A tyrosine on a loop stands out among the acidic side chains and helical alanines of this binding site. The target is NTP pyrophosphohydrolase MazG putative catalytic core domain-containing protein, and the binder is a nanobody.

Target sequence: MKEFDKNYKLLDEMYQDDYYPAFLVDKVKDELQKVIDLLESGETDIEVVQETLDEAVCGINDLQEEFDENDSEIETVARECIAANVAYILEWFNIPIDTEEAIRERDW

Starting nanobody: QVQLQESGGGLVQAGGSLRLSCAVSGITVSDAYMYWYRQAPGKQRELVAIIFRNGQTYYADSAKGRFTISRDNTKNTVYLQMDNLKPEDTAVYYCNALHLFSTYWGQGTQVTVSS

A model of the two together, with the target as the first chain:
Amino acid sequence: MKEFDKNYKLLDEMYQDDYYPAFLVDKVKDELQKVIDLLESGETDIEVVQETLDEAVCGINDLQEEFDENDSEIETVARECIAANVAYILEWFNIPIDTEEAIRERDW
Amino acid sequence: QVQLQESGGGLVQAGGSLRLSCAVSGITVSDAYMYWYRQAPGKQRELVAIIFRNGQTYYADSAKGRFTISRDNTKNTVYLQMDNLKPEDTAVYYCNALHLFSTYWGQGTQVTVSS
């Protein structure tokens, strides 16, 4: 079983930008961490990994209202940042799911 | 049509240097996340370096202090300067981009480091 890159700072672009409240970026990170936890457990079944990705992405969808309530938004910069983090996670674990498909449940 | 084309690989003696180039067309390199990966025979592909859209860089532990990723926006090209090369650096090196939600890979360039 492979551990995720401990030096990779998840969502660093969002953390570095005052536009995104850190406590909300933490919640986005928690959703991505669910995918990482599954993959660190050794799961390689593409259907199971995709289901977990769908759940994580739906969790991020649900955060959009909280961002809005805090004068923020999951907009183009944030969308691309999240996609890049998903792509890196999948590549790190050698999961052959295309990034567009991995985040297919997004409404952002 | 997005295309990534690596060049600059070859045979080099341990302790030597190489500079890899990734010529990009179809997207602007400063609008994308640009990566170098490598894959040695019988091993999984592994990250070497990232250059982010804002120019910040990230390096795998195996590359820190020896390799430098950079880009030239006027040539739309990403580079990997590899110094103090070791036999364990022998691999096919791949350029990779994420632009919007799409991932693109180059064909790879072989780097062989002899002792």

All structures and effects on binding here are computational predictions, not measurements. Every mutation is in the nanobody, and numbering runs sequentially along each chain rather than by an antibody scheme.

Is a candidate with p.Ile50Phe and p.Tyr58Leu, both in CDR2, predicted to bind less or more avidly than the start? Far less avidly. Originally both positions rest against target Tyr8, and binder Tyr58 also hydrogen-bonds to that residue's backbone and to target Asp5. Leucine cannot make those bonds, but the candidate has no reliable modelled placement, and neither mutation can be blamed alone.

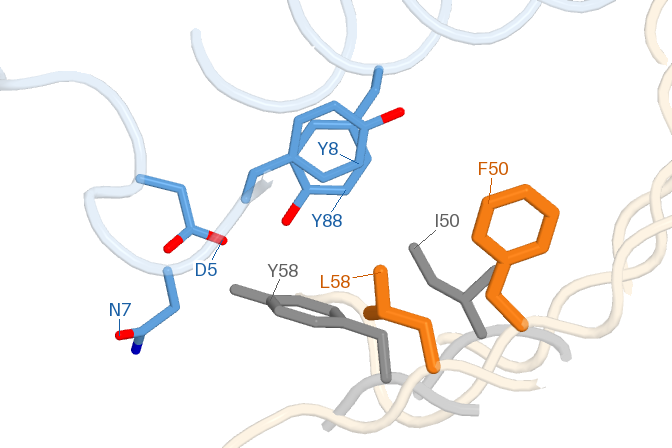
Mutations p.Ile50Phe and p.Tyr58Leu near target Asp5, Asn7, Tyr8 and Tyr88, with old side chains gray, new ones orange and target residues blue. Only one of the repeated predictions is pictured each time, with dashes for its possible hydrogen bonds; the text goes by what most predictions agree on, which may be fewer bonds.

Are p.Tyr33His in CDR1 and p.Phe101Asp in CDR3 expected to strengthen or weaken the complex? They weaken it greatly. Binder Tyr33 normally hydrogen-bonds to target Glu13, while binder Phe101 lies against target Arg79, Ala83, Ile103 and Arg106. Shortening one and charging the other may undermine both patches, though the new contacts are uncertain.

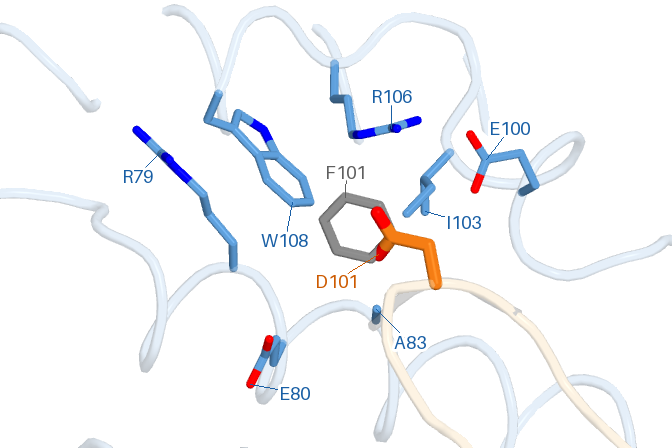
Mutation p.Phe101Asp, laid onto the earlier pose, near target Arg79, Glu80, Ile103 and Arg106.

Is the nanobody predicted to bind better with p.Tyr33His and p.Leu98Ile? No, much worse. Leu98, in the binder's CDR3, covers target Ala84 and Ala87. Isoleucine branches nearer the backbone and may fit that flat surface poorly, but the histidine could equally be responsible, and no dependable arrangement emerges.

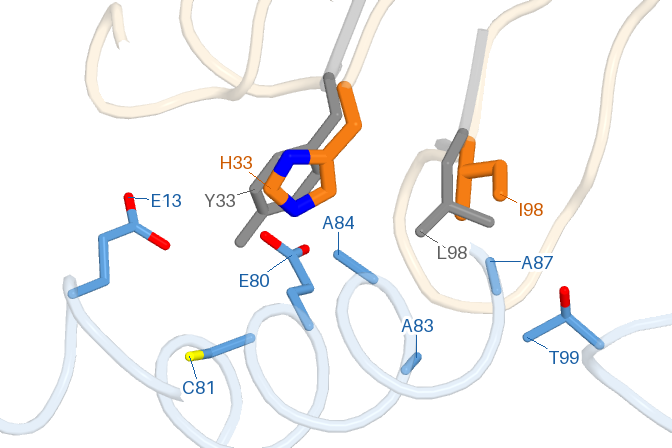
Mutations p.Tyr33His and p.Leu98Ile near target Glu13, Glu80, Ala84 and Ala87.

With p.Tyr35Phe in CDR1 and p.Tyr58Trp, is modelled binding less or more avid? Far less avid. Binder Tyr35 only grazes target Ala84, whereas binder Tyr58 engages target Asp5, Asn7 and Tyr8. Both hydroxyls disappear and position 58 grows bulkier, but without a trustworthy structure the cause stays open.

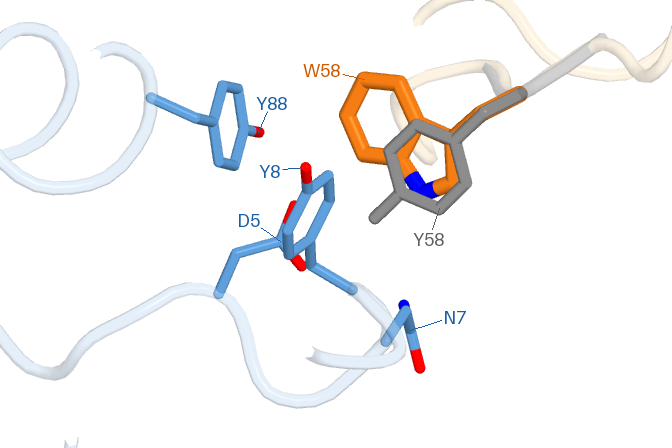
Mutation p.Tyr58Trp, laid onto the earlier pose, near target Asp5, Asn7 and Tyr8.

Do p.Tyr58Ile and p.Leu100Ile strengthen or weaken the computed complex? They weaken it. Binder Ile58 still touches target Tyr8 but lacks the tyrosine's hydrogen bonds, a plausible cost. CDR3 position 100 brushes target Glu80 and Ala83 either way, while binder Tyr33 loses contact with that glutamate.

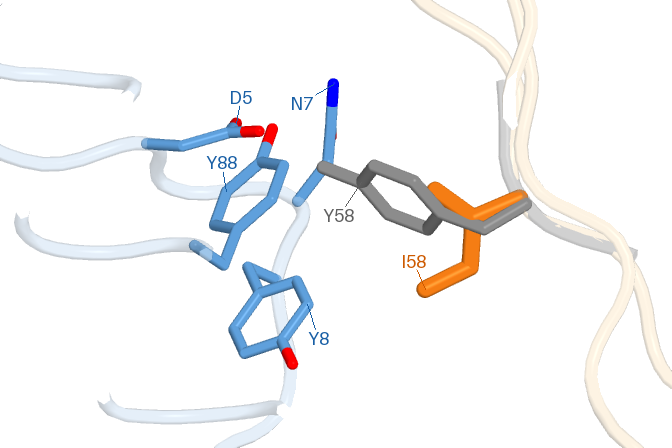
Mutation p.Tyr58Ile beside target Asp5, Asn7 and Tyr8.

Does p.Ile50Leu alone give better predicted binding? No, far worse. Isoleucine sits against target Tyr8, which leucine hardly reaches. New contacts elsewhere, including a hydrogen bond from binder Gln44 to target Lys2, do not compensate. Since these side chains are isomers, shape appears to matter beyond hydrophobicity.

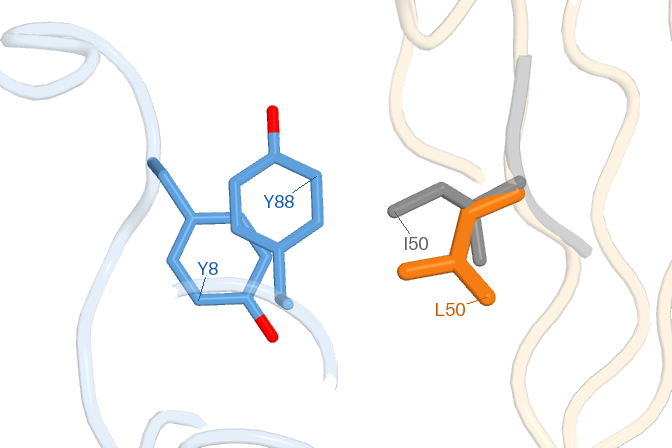
Mutation p.Ile50Leu beside target Tyr8 and Tyr88.

Should we expect p.Phe101Asp alone to make binding less or more avid? Far less avid, so this mutation needs no partner to do harm. It removes the ring that meets target Ile103 and its neighbours, and probably puts negative charge near target Glu80 and Glu100. The candidate cannot be placed with confidence.

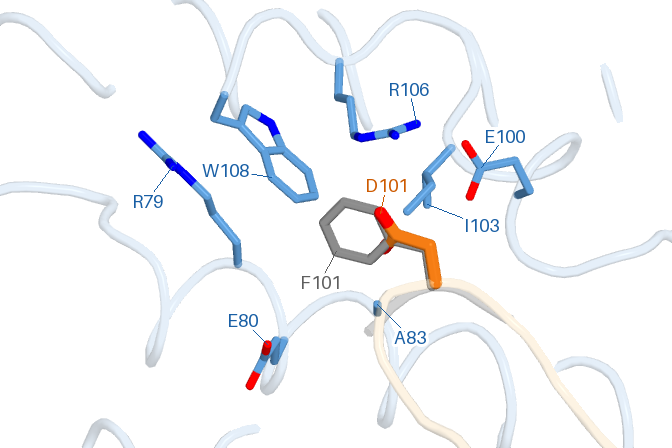
Mutation p.Phe101Asp, laid onto the earlier pose, near target Glu80, Glu100 and Ile103.

Does p.Leu98Ala strengthen or weaken the modelled complex? It weakens it sharply. A methyl group is probably too short to cover target Ala84 and Ala87 as leucine does, although no reliable geometry confirms this.

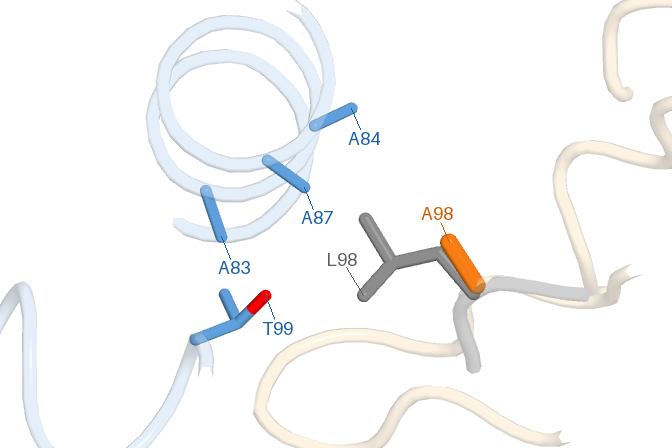
Mutation p.Leu98Ala, laid onto the earlier pose, near target Ala83, Ala84 and Ala87.

Is binding computed to be better with p.Leu98Met? No, about the same. Methionine keeps target Ala84 and trades target Ala87 for Ala83 and Thr99. Binder Arg53 gains a hydrogen bond to the backbone of target Val77, while binder Thr103 loses its bond to target Thr99. These changes may cancel out, and the start remains the best design so far.

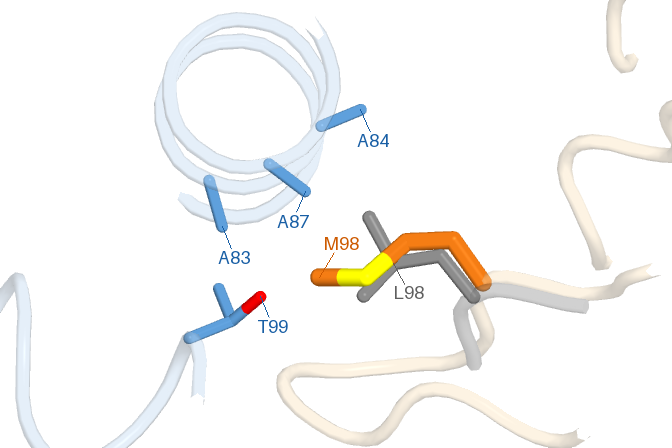
Mutation p.Leu98Met beside target Ala83, Ala84, Ala87 and Thr99.

Is a candidate with p.His99Arg and p.Phe101Leu predicted to bind less or more avidly? More avidly. In CDR3, His99 has no steady partner, but arginine forms a salt bridge with target Glu80. Binder Leu101 keeps a smaller nonpolar footprint on target Arg79 and Ile103. Charge pairing may explain the gain, though neither mutation is tested alone. Both are carried forward.

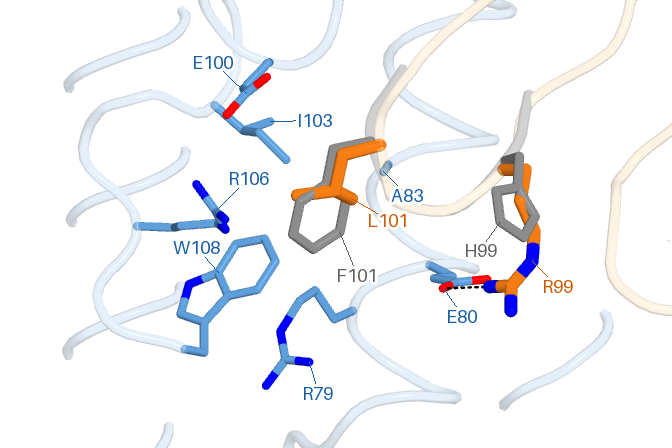
Mutations p.His99Arg and p.Phe101Leu near target Arg79, Glu80 and Ile103.

Added to that design, do p.Gln56Glu and p.Ser102Lys strengthen or weaken the predicted complex? They strengthen it. In CDR3, Lys102 reaches target Glu100, where serine has no lasting contact, and their opposite charges may help. In CDR2, Gln56 skims target Asp12, and glutamate sets a like charge beside it, which does not explain a gain. Both mutations join the best design so far.

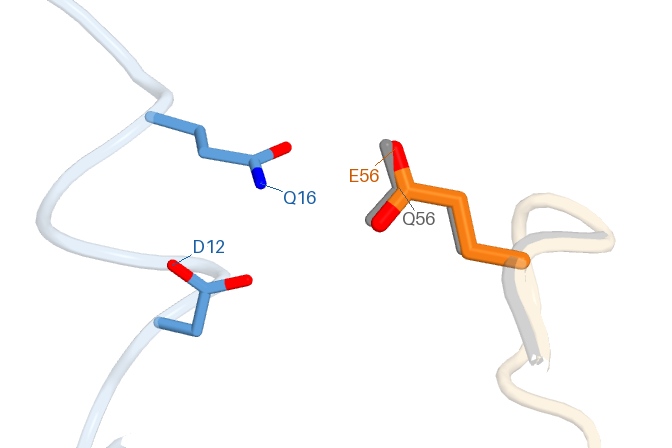
Mutation p.Gln56Glu beside target Asp12 and Gln16.

Is that design expected to bind better with p.Glu56Asp and p.Leu101Trp? No, far worse. Binder Asp56 leaves target Asp12 and only grazes target Gln16. Tryptophan keeps leucine's partners and adds target Glu80, Ala83 and Arg106, plus a backbone-to-backbone hydrogen bond with target Glu100. The contacts do not explain the loss, a reminder that touching more need not mean fitting better.

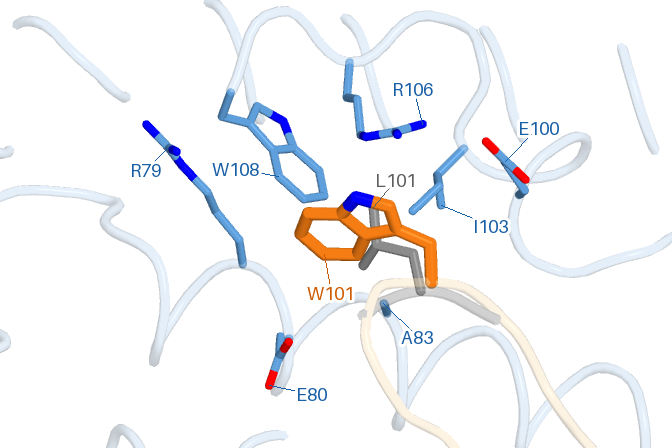
Mutation p.Leu101Trp among target Arg79, Glu80, Glu100, Ile103 and Arg106.

With p.Tyr58Phe and p.Leu101Phe, is computed binding less or more avid than for the best design so far? Less avid. Binder Phe58 still lies against target Asn7 and Tyr8, but the hydrogen bonds vanish with the hydroxyl. The restored binder Phe101 spreads more widely than leucine. The missing hydroxyl is a reasonable suspect, although the larger residue at 101 may also cost something.

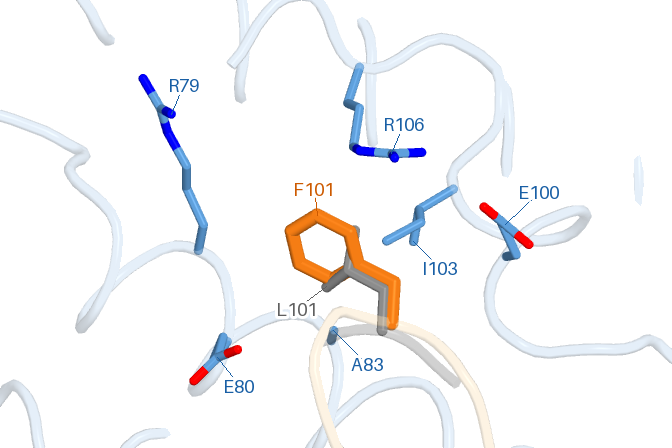
Mutation p.Leu101Phe among target Arg79, Ala83, Glu100, Ile103 and Arg106.

Do p.Tyr33Asn and p.Leu98Thr strengthen or weaken the modelled complex? They weaken it severely. Both original residues meet target Ala84, and binder Tyr33 hydrogen-bonds to target Glu13 and the backbone of target Cys81. Smaller polar replacements probably leave this surface poorly covered, but their placement is uncertain.

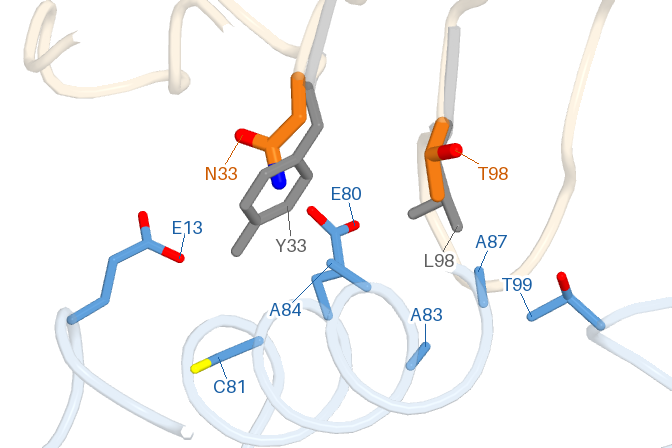
Mutations p.Tyr33Asn and p.Leu98Thr, laid onto the earlier pose, near target Glu13, Cys81 and Ala84.

Is the nanobody predicted to bind better with p.Leu98Phe? Yes, better. Leucine at this stage contacts only target Ala84, whereas phenylalanine spans target Glu80, Ala83, Ala84, Ala87 and Thr99. The small alanines plausibly leave room for a broad ring. Among other shifts, binder Ile50 gains contact with target Tyr88, while binder Tyr33 lets go of target Glu80 and Cys81. The mutation is kept.

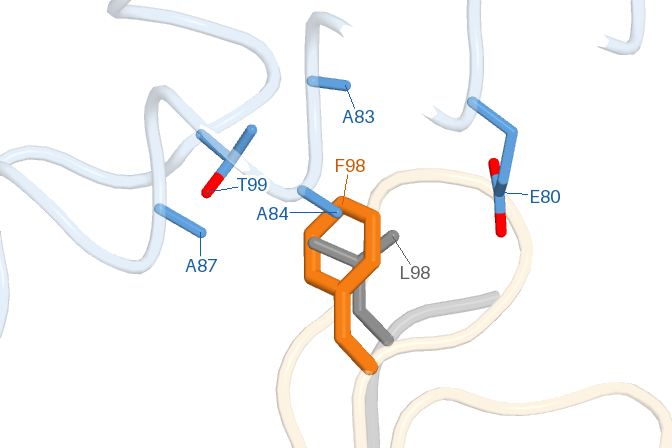
Mutation p.Leu98Phe beside target Glu80, Ala83, Ala84, Ala87 and Thr99.

Do p.Phe52Tyr and p.Leu100Val make predicted binding less or more avid? Far less avid. CDR2 position 52 still just brushes target Tyr8, and the binder's backbone at 100 still hydrogen-bonds to target Glu80. However, binder Tyr58 loses its packing against target Asp5 and Tyr8 and its bond to the latter's backbone. This suggests indirect damage from either mutation or both.

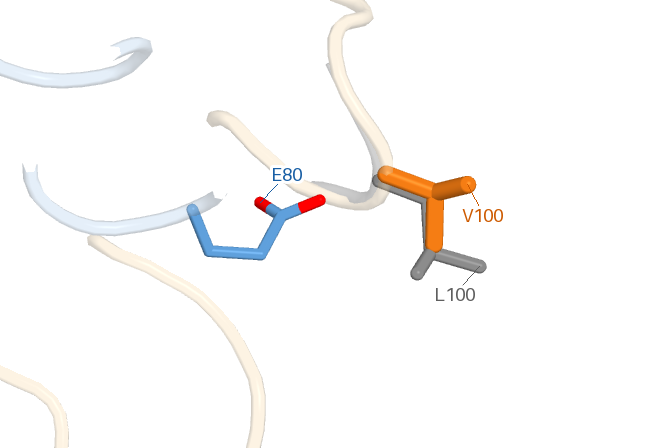
Mutation p.Leu100Val beside target Glu80.

The best design overall carries p.Gln56Glu, p.Leu98Phe, p.His99Arg, p.Phe101Leu and p.Ser102Lys. It is predicted to bind far better than the start, with a confidently modelled interface.

Final nanobody: QVQLQESGGGLVQAGGSLRLSCAVSGITVSDAYMYWYRQAPGKQRELVAIIFRNGETYYADSAKGRFTISRDNTKNTVYLQMDNLKPEDTAVYYCNAFRLLKTYWGQGTQVTVSS

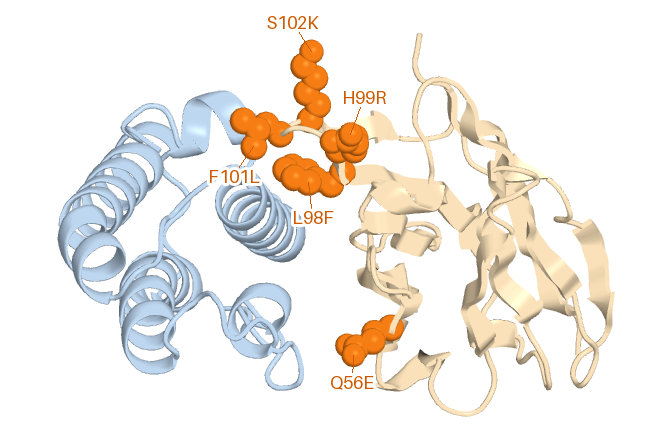
The whole final complex, with the target pale blue, the binder pale orange and side chains that differ from the start as orange spheres.

Against the target's Tyr8 loop, the predictions favor isoleucine at binder position 50 and a hydrogen-bonding tyrosine at 58, though that tyrosine is never replaced alone. Against the helices, they favor a large nonpolar residue at 98, with phenylalanine the best tried, and a nonpolar one at 101, where leucine suffices. Binder Tyr33 and Arg53 hold target Glu13, and framework Tyr37, Arg45 and Trp105 meet target Glu91, although of these only Tyr33 is varied.

Positive residues at binder positions 99 and 102 appear to suit this acidic site, but each arrives with another mutation, and neither is among the final design's steady contacts. The predictions argue against alanine at 98, aspartate at 101, leucine at 50, and changes that loosen binder Tyr58 from the target's loop.